# Redesigning a minibinder against a Bro-N domain-containing protein

The surface covered by the starting minibinder centred on an exposed β-strand of the target, a Bro-N domain-containing protein from Rhodovastum atsumiense. It also took in the loop leading into that strand, a neighbouring hydrophobic patch and a proline-rich stretch near the C-terminus. All structures and outcomes here were model predictions, and experiments might show different effects on binding.

Target sequence: MDDVMGSIEVQPTVAVTFRGRGDKPVPVHLFVKAGRRWIVASDICRILGIRTDTVTQLVPEPHRSHATVLSKGSVQSVTTITEQGFALLVAQSPKLAAKTLQEWMTAEALPSVLKAPKPKAPATQGELF

Starting binder, 85 residues: NEYVYEFEGVEIIYEENYVEVRAPTKKPGIEIEFAVFYRDKNGKLLDKEKSLKQIKKYAEEYMPEYADEIVKQFEKYLKEEEENQ

In silico complex, binder last:
């Protein structure tokens, strides 16, 4: 059995910022694992104004899972959902922002995680430092 | 106490037991984030070669233009931590 502490893998994420009207920007963390796109549920819950334990009630497996990610400044085990899980949460939300969130997820967030944009080009390094 | 190394908008942040890396992308509002443990839950240094291999893998996959510098800085940090252990 490999050393569990030395083998804890933290799932890399792409953080895509959602900017609702009048609301504070919220980074939504996404990743690809086993050919599926996953979304950190608490980021969605913050936007929709729902509790994260509601995710367990509304989103069944296999559209709900867990991952270890860097979130909110620390490494945490978090609940994750698929695109289908996300659709279930949005469908139940009375919040006006839910339509905007759904459109943004489809147009920007989900595409970005499959093919993350390239990092910024390096500046002229070493000549200024 | 937290230690931060920054270059070209990339942040390398050393926490007690893991390092985190945050890097902007060409698309505003989209950022890559990952972390690698270098100490176990008791604060003991992990195998440096394994930690370096892991951070190199993530950096090359997600931010290849920065990977050499990230690995260099992490290796330098781990050598200093080893000396203080």
């Amino acid at each position: 059995m490999d050393d569990v502490m030395g083998s804890i893998e933290v799932q890399p994420t792409v953080a895509v910022t959602f900017r609702g009207r009048g609301d504070k920007p919220v980074p939504v963390h996404l990743f690809v694992k086993a050919g599926r796109r996953w979304i950190v549920a608490s980021d969605i819950c913050r936007i929709l104004g729902i509790r994260t334990d509601t995710v367990t009630q509304l989103v069944p497996e296999p559209h709900r899972s867990h991952a270890t990610v860097l979130s909110k400044g620390s490494v945490q085990s978090v609940t994750t959902i698929t695109e289908q899980g996300f659709a279930l949460l949005v469908a139940q939300s009375p919040k006006l922002a839910a339509k905007t969130l759904q459109e943004w997820m489809t147009a920007e967030a989900l595409p970005s995680v499959l093919k993350a944009p390239k990092p910024k080009a390096p500046a002229t390094q070493g000549e200024l430092f | 106490n937290e230690y931060v190394y920054e270059f070209e908008g990339v942040e390398i942040i050393y926490e007690e037991n893991y390092v985190e890396v945050r890097a902007p992308t060409k698309k505003p509002g989209i950022e890559i984030e990952f972390a690698v443990f270098y100490r176990d839950k008791n604060g003991k240094l992990l195998d440096k070669e394994k930690s370096l291999k892991q951070i190199k893998k993530y950096a090359e996959e997600y931010m290849p233009e920065y990977a050499d510098e990230i690995v260099k800085q992490f290796e330098k940090y781990l050598k200093e931590e080893e000396e203080n252990q």

The binder's fourth strand paired with the target's, with binder Gly29, Glu31 and Glu33 hydrogen-bonded to the backbone of target Thr17, Ala15 and Thr13, respectively. Binder Phe34, Tyr58 and Tyr62 gathered around target Pro12, while binder Tyr18 and Glu20 lay against target Val75 and Leu70. Each round edited the binder and compared the result with the best design so far, called the reference.

Round 1. K26D and F37Y together left the ranking essentially unchanged, and the starting design remained the reference. In a binder loop, Asp26 kept the backbone hydrogen bond to target Lys118 but no longer packed against it. On the fourth strand, Tyr37 still covered target Val10 and Val75, exchanging Ile8 for Met5. Binder Lys27 and Ile30 also let go of target Pro117. Either these changes mattered little or they offset one another.

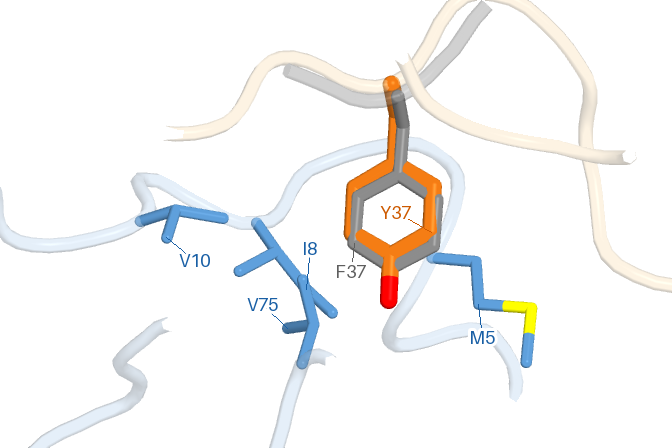
F37Y beside target Met5, Ile8, Val10 and Val75, with the old side chain gray, the new one orange and target residues blue. Here and below, any dashes link polar atoms that lie close in one sampled model; the text follows the consensus of the predictions, so the two can differ.

Round 2. F37L alone ranked lower and was dropped. Phe37 had spanned target Ile8, Val10 and Val75, whereas the smaller leucine reached only Ile8. In this pose, the reach of an aromatic ring probably helped cover the patch. New contacts from binder Tyr18 to target Leu70 and binder Ile30 to target Ser112 did not make up the difference.

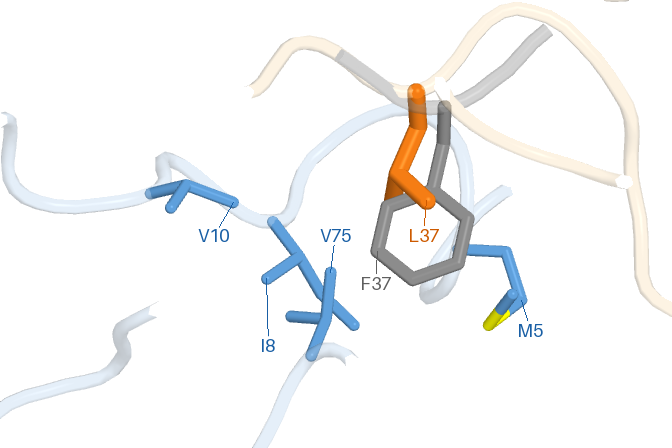
F37L with target Met5, Ile8, Val10 and Val75.

Round 3. The combination of E31N, L46S and Q54R was strongly disfavored by the calculation and was discarded. No reliable binding arrangement emerged. Glu31 had paired with target Ala15 through its backbone, which asparagine could also do in principle. Loop residue Leu46 and first-helix residue Gln54 had only grazed target Met5 and Glu9, so the old contacts did not explain so large a loss.

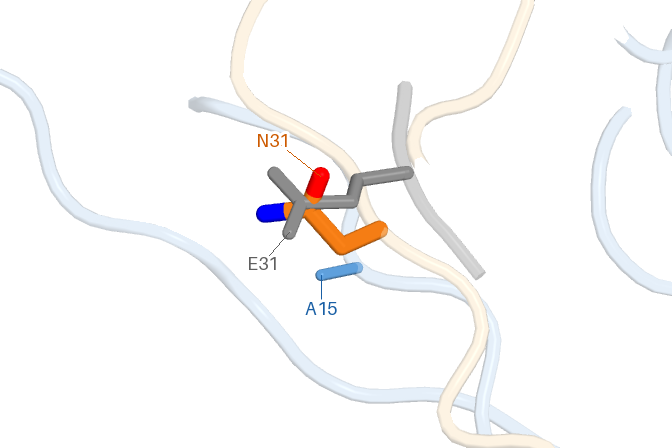
E31N near target Ala15, with the variant laid onto the earlier design's pose.

Round 4. E16G with E20K ranked higher, and this design became the reference. Position 16, in a loop, had no lasting contact with the target before or after. On the third strand, Lys20 lay against target Leu70 as the glutamate had, and added a hydrogen bond to the backbone of target Gly73. Lysine offers both a long hydrocarbon stem and a donor suited to a backbone carbonyl. That was a plausible source of the gain, although the glycine's share was not separated.

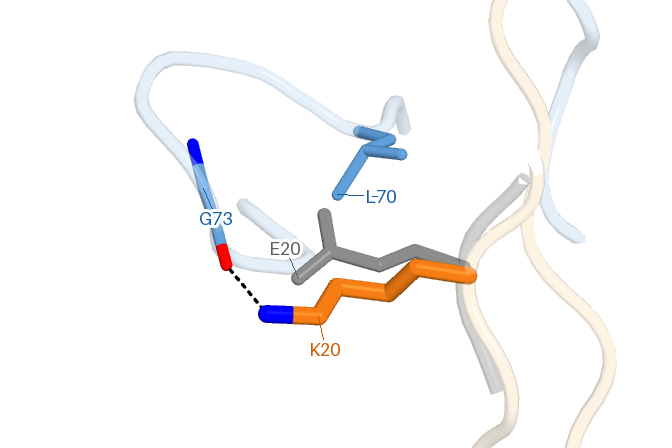
E20K with target Leu70 and Gly73.

Round 5. E33L was predicted to stabilize the complex and was carried forward. The backbone pairing with target Thr13 survived, while the side chain traded a hydrogen bond to target His29 for packing against target Leu70. Binder Tyr66 also lost its hydrogen bond to the backbone of target Lys120. Nonpolar contact beside the paired strands was apparently worth more than these polar interactions.

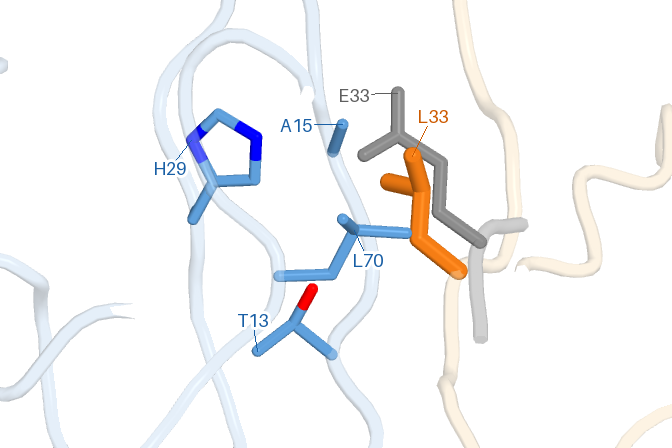
E33L among target Thr13, Ala15, His29 and Leu70.

Round 6. The calculation disfavored L33F, so Leu33 stayed. Phenylalanine kept the contacts with target Thr13 and Leu70 and added Ala15, while binder Phe37 and Leu46 picked up target Met5. The added contacts did not account for the decline, though a rigid ring may have fitted this site less comfortably than leucine.

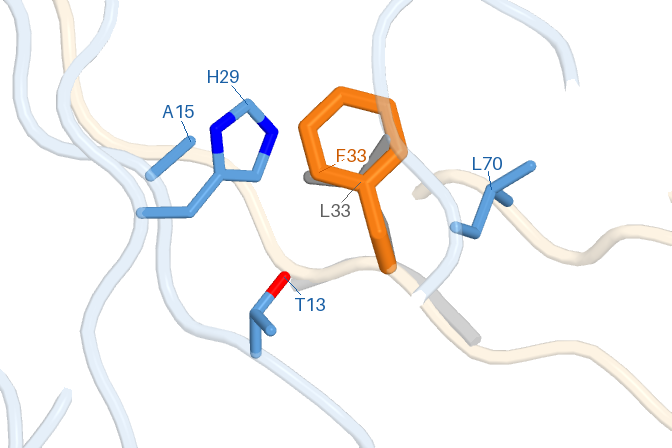
L33F with target Thr13, Ala15, His29 and Leu70, the old binder laid onto the new pose.

Round 7. F37L, now made in the current reference, ranked far lower and was not kept. Phe37 had rested on target Ile8 and Val10, and with leucine the binder had no dependable placement. As in round 2, the ring seemed to help hold this end of the interface in the existing pose.

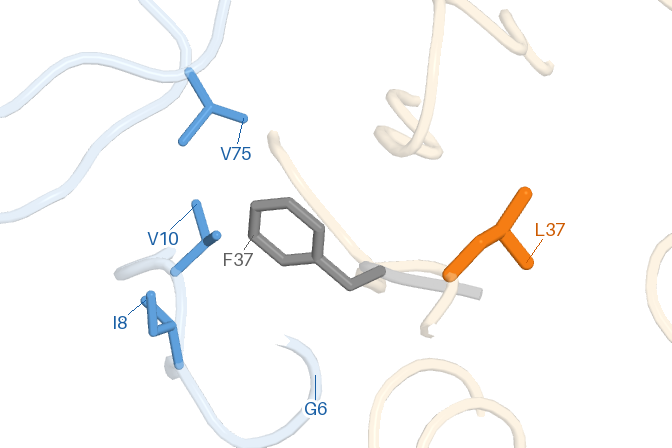
F37L near target Gly6, Ile8, Val10 and Val75, with the variant laid onto the earlier design's pose.

Round 8. I32H, F37L and L78I together were favored by the calculation and gave a new reference. On the fourth strand, Ile32 had only brushed target Thr13 and Val14, whereas His32 packed against Val14. Leu37 gave up the phenylalanine's contacts with target Ile8 and Val10 and just grazed Val4. Position 78, in the second helix, still made no steady contact. The binder shifted on the target, and its Tyr18 gained Val10 while losing a hydrogen bond to the backbone of Val75. Tyr18 may thus have taken over part of the lost ring's job, which would explain why leucine was now tolerated. No single edit could be credited.

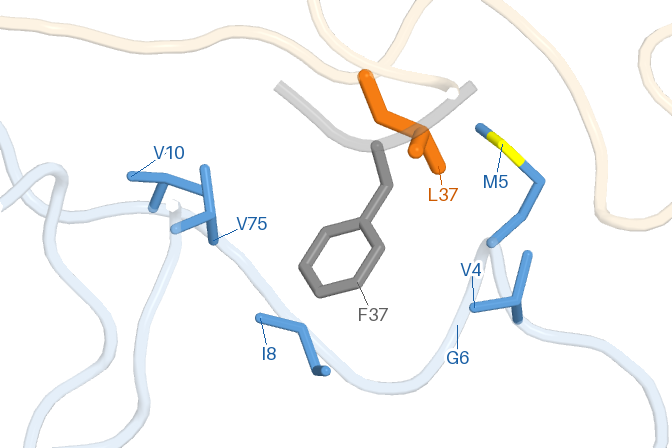
F37L with target Val4, Met5, Gly6, Ile8, Val10 and Val75.

Round 9. K20L was predicted to destabilize the complex, and lysine was retained. Leucine still touched target Leu70, but its side chain could not hydrogen-bond to Gly73. Both glutamate and leucine had now made the packing contact alone, supporting the idea that lysine's advantage lay in its amino group.

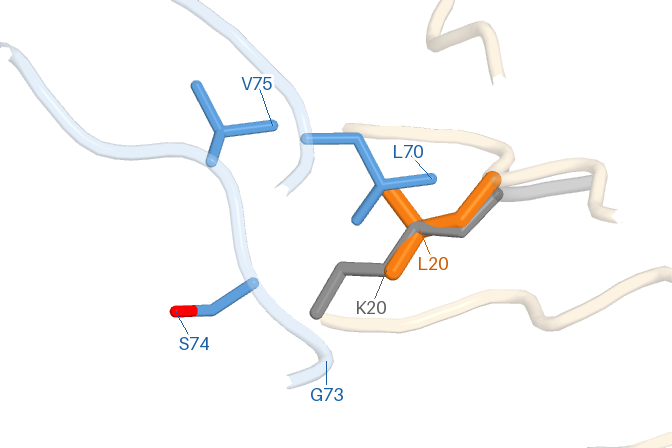
K20L beside target Leu70, Gly73, Ser74 and Val75.

Round 10. Pairing I30K with L33Y gave a much lower ranking, leaving the reference in place. At the start of the fourth strand, Ile30 had sat on target Val16. Lys30 instead lay against target Val14 and Ser112 and hydrogen-bonded to the latter's backbone. Tyr33 kept the leucine's contacts with target Thr13, Ala15 and Leu70 and added His29, and the pose moved. Losing the Val16 contact or again placing a ring at position 33 could each have contributed.

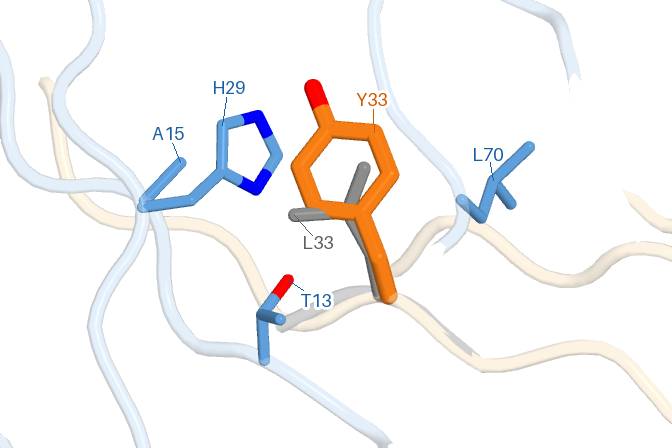
L33Y among target Thr13, Ala15, His29 and Leu70.

Round 11. Y18V, E31W and Q54L were strongly disfavored as a set and were abandoned. The prediction did not settle on a complex. Tyr18 had bridged target Val10 and Val75, a span probably too wide for valine. However, the other edits put a bulky ring on the strand opposite target Ala15 and removed a polar group near target Glu9, so the cause remained open.

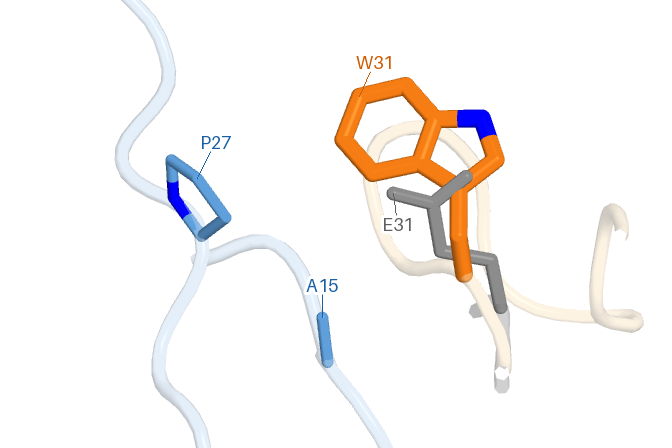
E31W near target Ala15 and Pro27, with the variant laid onto the earlier design's pose.

Round 12. K20E, L33E and L37F, all returns to starting residues, ranked far below the reference and were rejected. Glu20 kept target Leu70 but lost the Gly73 hydrogen bond. Glu33 remained paired with target Thr13 and regained His29 at the expense of packing on Ala15 and Leu70. Phe37 recovered target Ile8, Val10 and Val75. As the pose shifted, binder Tyr18 left target Val10 and binder Ile30 met target Ser112. Restoring the ring evidently did not outweigh the other changes, consistent with rounds 5 and 9.

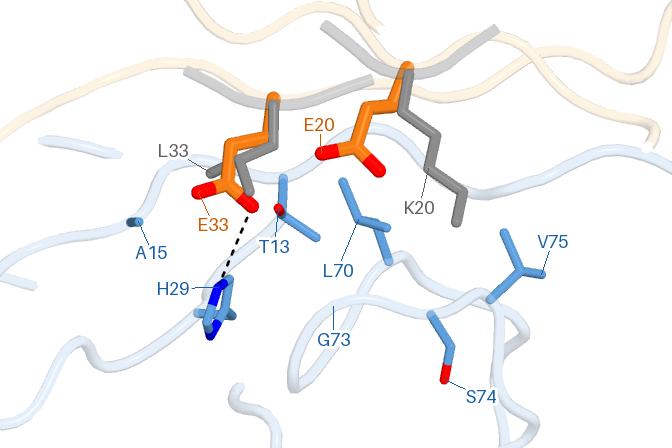
L33E and K20E with target Thr13, Ala15, His29, Leu70, Gly73, Ser74 and Val75.

Round 13. F34Q on its own was predicted to destabilize the complex severely, so Phe34 stayed. The fourth-strand ring had packed against target Pro12, and without it no credible pose was found. Aromatic faces stack well on proline, and a flexible, polar glutamine was probably a poor substitute. The ring may also have supported the binder's own fold.

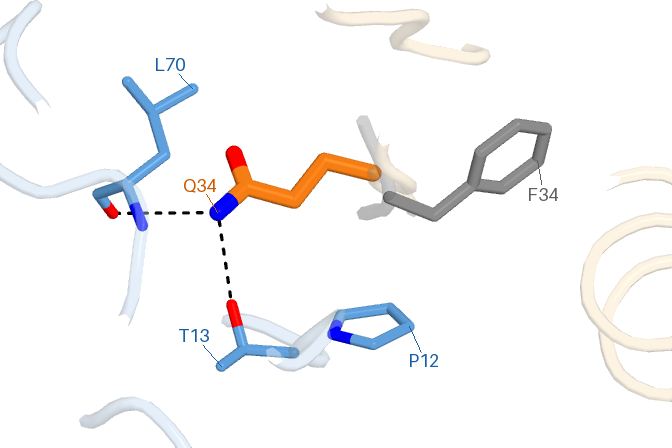
F34Q with target Pro12, Thr13 and Leu70.

Round 14. A variant carrying I30K, F34E and D68N ranked much lower and went no further. It could not be placed with confidence. Charged side chains had replaced the hydrophobic partners of target Val16 and Pro12, while Asp68, in the second helix, had made no stable contact. Given round 13, losing Phe34 might have been enough.

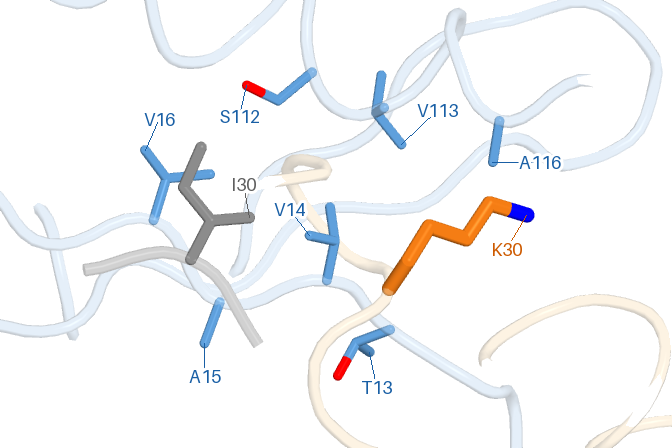
I30K near target Thr13 to Val16, Ser112, Val113 and Ala116, with the variant laid onto the earlier design's pose.

Round 15. The calculation strongly disfavored A35L with Y62L, and neither was adopted. The binding geometry became uncertain. Ala35, on the fourth strand, had fitted against target Val10, and Tyr62, on the first helix, against Pro12. Crowding at the former site and loss of a ring at the latter were both reasonable explanations.

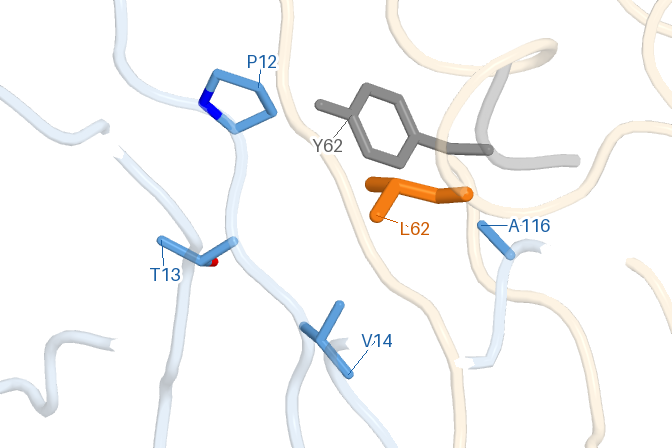
Y62L with target Pro12, Thr13, Val14 and Ala116.

Round 16. With K20Q, F34K and D68N the design fell far down the ranking, and the reference held. Again there was no trustworthy pose. The edits removed both the lysine that reached target Gly73 and the ring on target Pro12, and changed the noncontacting Asp68. Like glutamine and glutamate, lysine at position 34 offered the proline no flat nonpolar face, although its effect was not isolated.

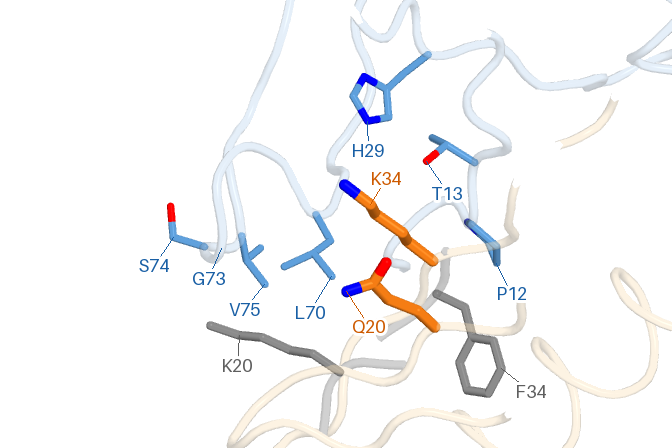
F34K and K20Q with target Pro12, Thr13, His29, Leu70, Gly73, Ser74 and Val75.

Round 17. I30V and Y58R were predicted to destabilize the complex greatly and were set aside. No convincing arrangement remained. Valine shortened the side chain that had rested on target Val16. The more drastic edit was in the first helix, where Tyr58 had packed on target Pro12 while hydrogen-bonding to Glu9 and the backbone of Val10. Arginine might complement Glu9, but seemed unlikely to reproduce that whole geometry.

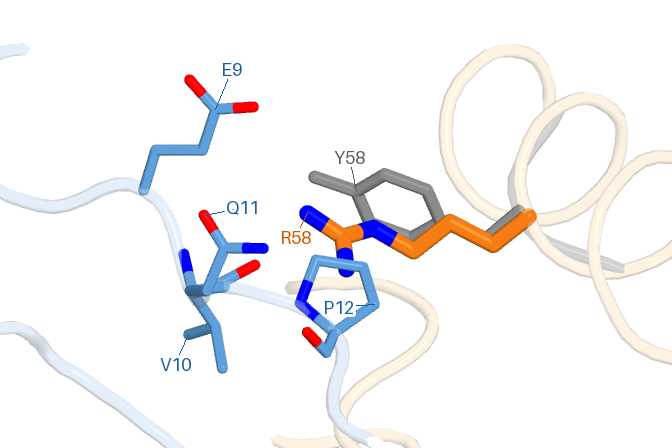
Y58R near target Glu9, Val10, Gln11 and Pro12, with the variant laid onto the earlier design's pose.

Round 18. Y18L plus E31W ranked far lower and was not carried forward. Leu18 kept target Val75 but lost Val10. Trp31 preserved the backbone pairing with target Ala15 and also packed against it, yet the pose shifted and binder His32 came away from target Val14. As in round 11, the smaller residue at position 18 and the tryptophan arrived together, so their effects could not be told apart.

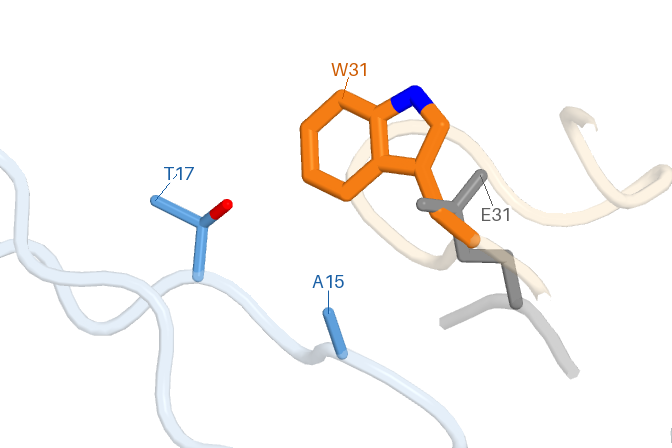
E31W with target Ala15 and Thr17.

Round 19. F34V, K50R and Y62W were heavily disfavored by the calculation, and the reference was unchanged. The binder found no well-defined position. Lys50, in the first helix, had no persistent target contact, but Phe34 and Tyr62 had both packed on target Pro12. Shrinking one and enlarging the other probably distorted the fit around the proline, despite both remaining hydrophobic.

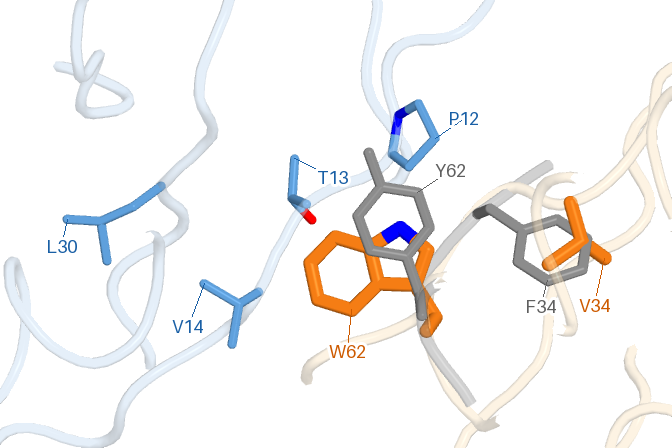
Y62W and F34V near target Pro12, Thr13, Val14 and Leu30, with the variant laid onto the earlier design's pose.

The best design overall was the one from round 8, carrying E16G, E20K, I32H, E33L, F37L and L78I. It ranked far higher than the start, and its interface was predicted with confidence.

Final binder: NEYVYEFEGVEIIYEGNYVKVRAPTKKPGIEHLFAVLYRDKNGKLLDKEKSLKQIKKYAEEYMPEYADEIVKQFEKYIKEEEENQ

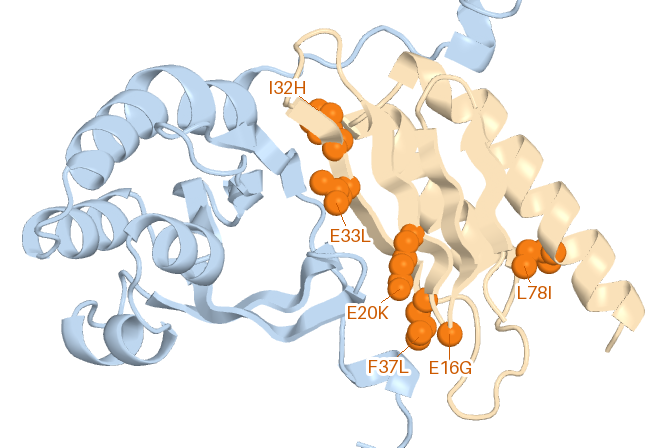
The final complex, with the target pale blue, the binder pale orange and side chains that differ from the start as orange spheres.

For this target, the predictions favored a binder that paired backbone to backbone with Thr13, Ala15 and Thr17 and set well-fitted side chains on either side. Around target Pro12 they favored the aromatic group of binder Phe34, Tyr58 and Tyr62, with the clearest evidence for Phe34. Beside target Leu70, they preferred a medium aliphatic residue at binder position 33, leucine rather than glutamate or phenylalanine, and a lysine at position 20 able to reach the backbone of target Gly73.

The favored design also placed binder Ile30 on target Val16, His32 on Val14, the small Ala35 on Val10, and Tyr18 across Val10 and Val75, although none of these was tested singly. Its interface no longer relied on the target's C-terminal stretch. The calculations argued against polar or smaller replacements for Phe34, against a purely nonpolar residue at position 20, and against removing the ring at position 37 alone, since leucine was accepted there only with accompanying edits and a shifted pose. Extra bulk along the paired strand was not rewarded merely for touching more of the target.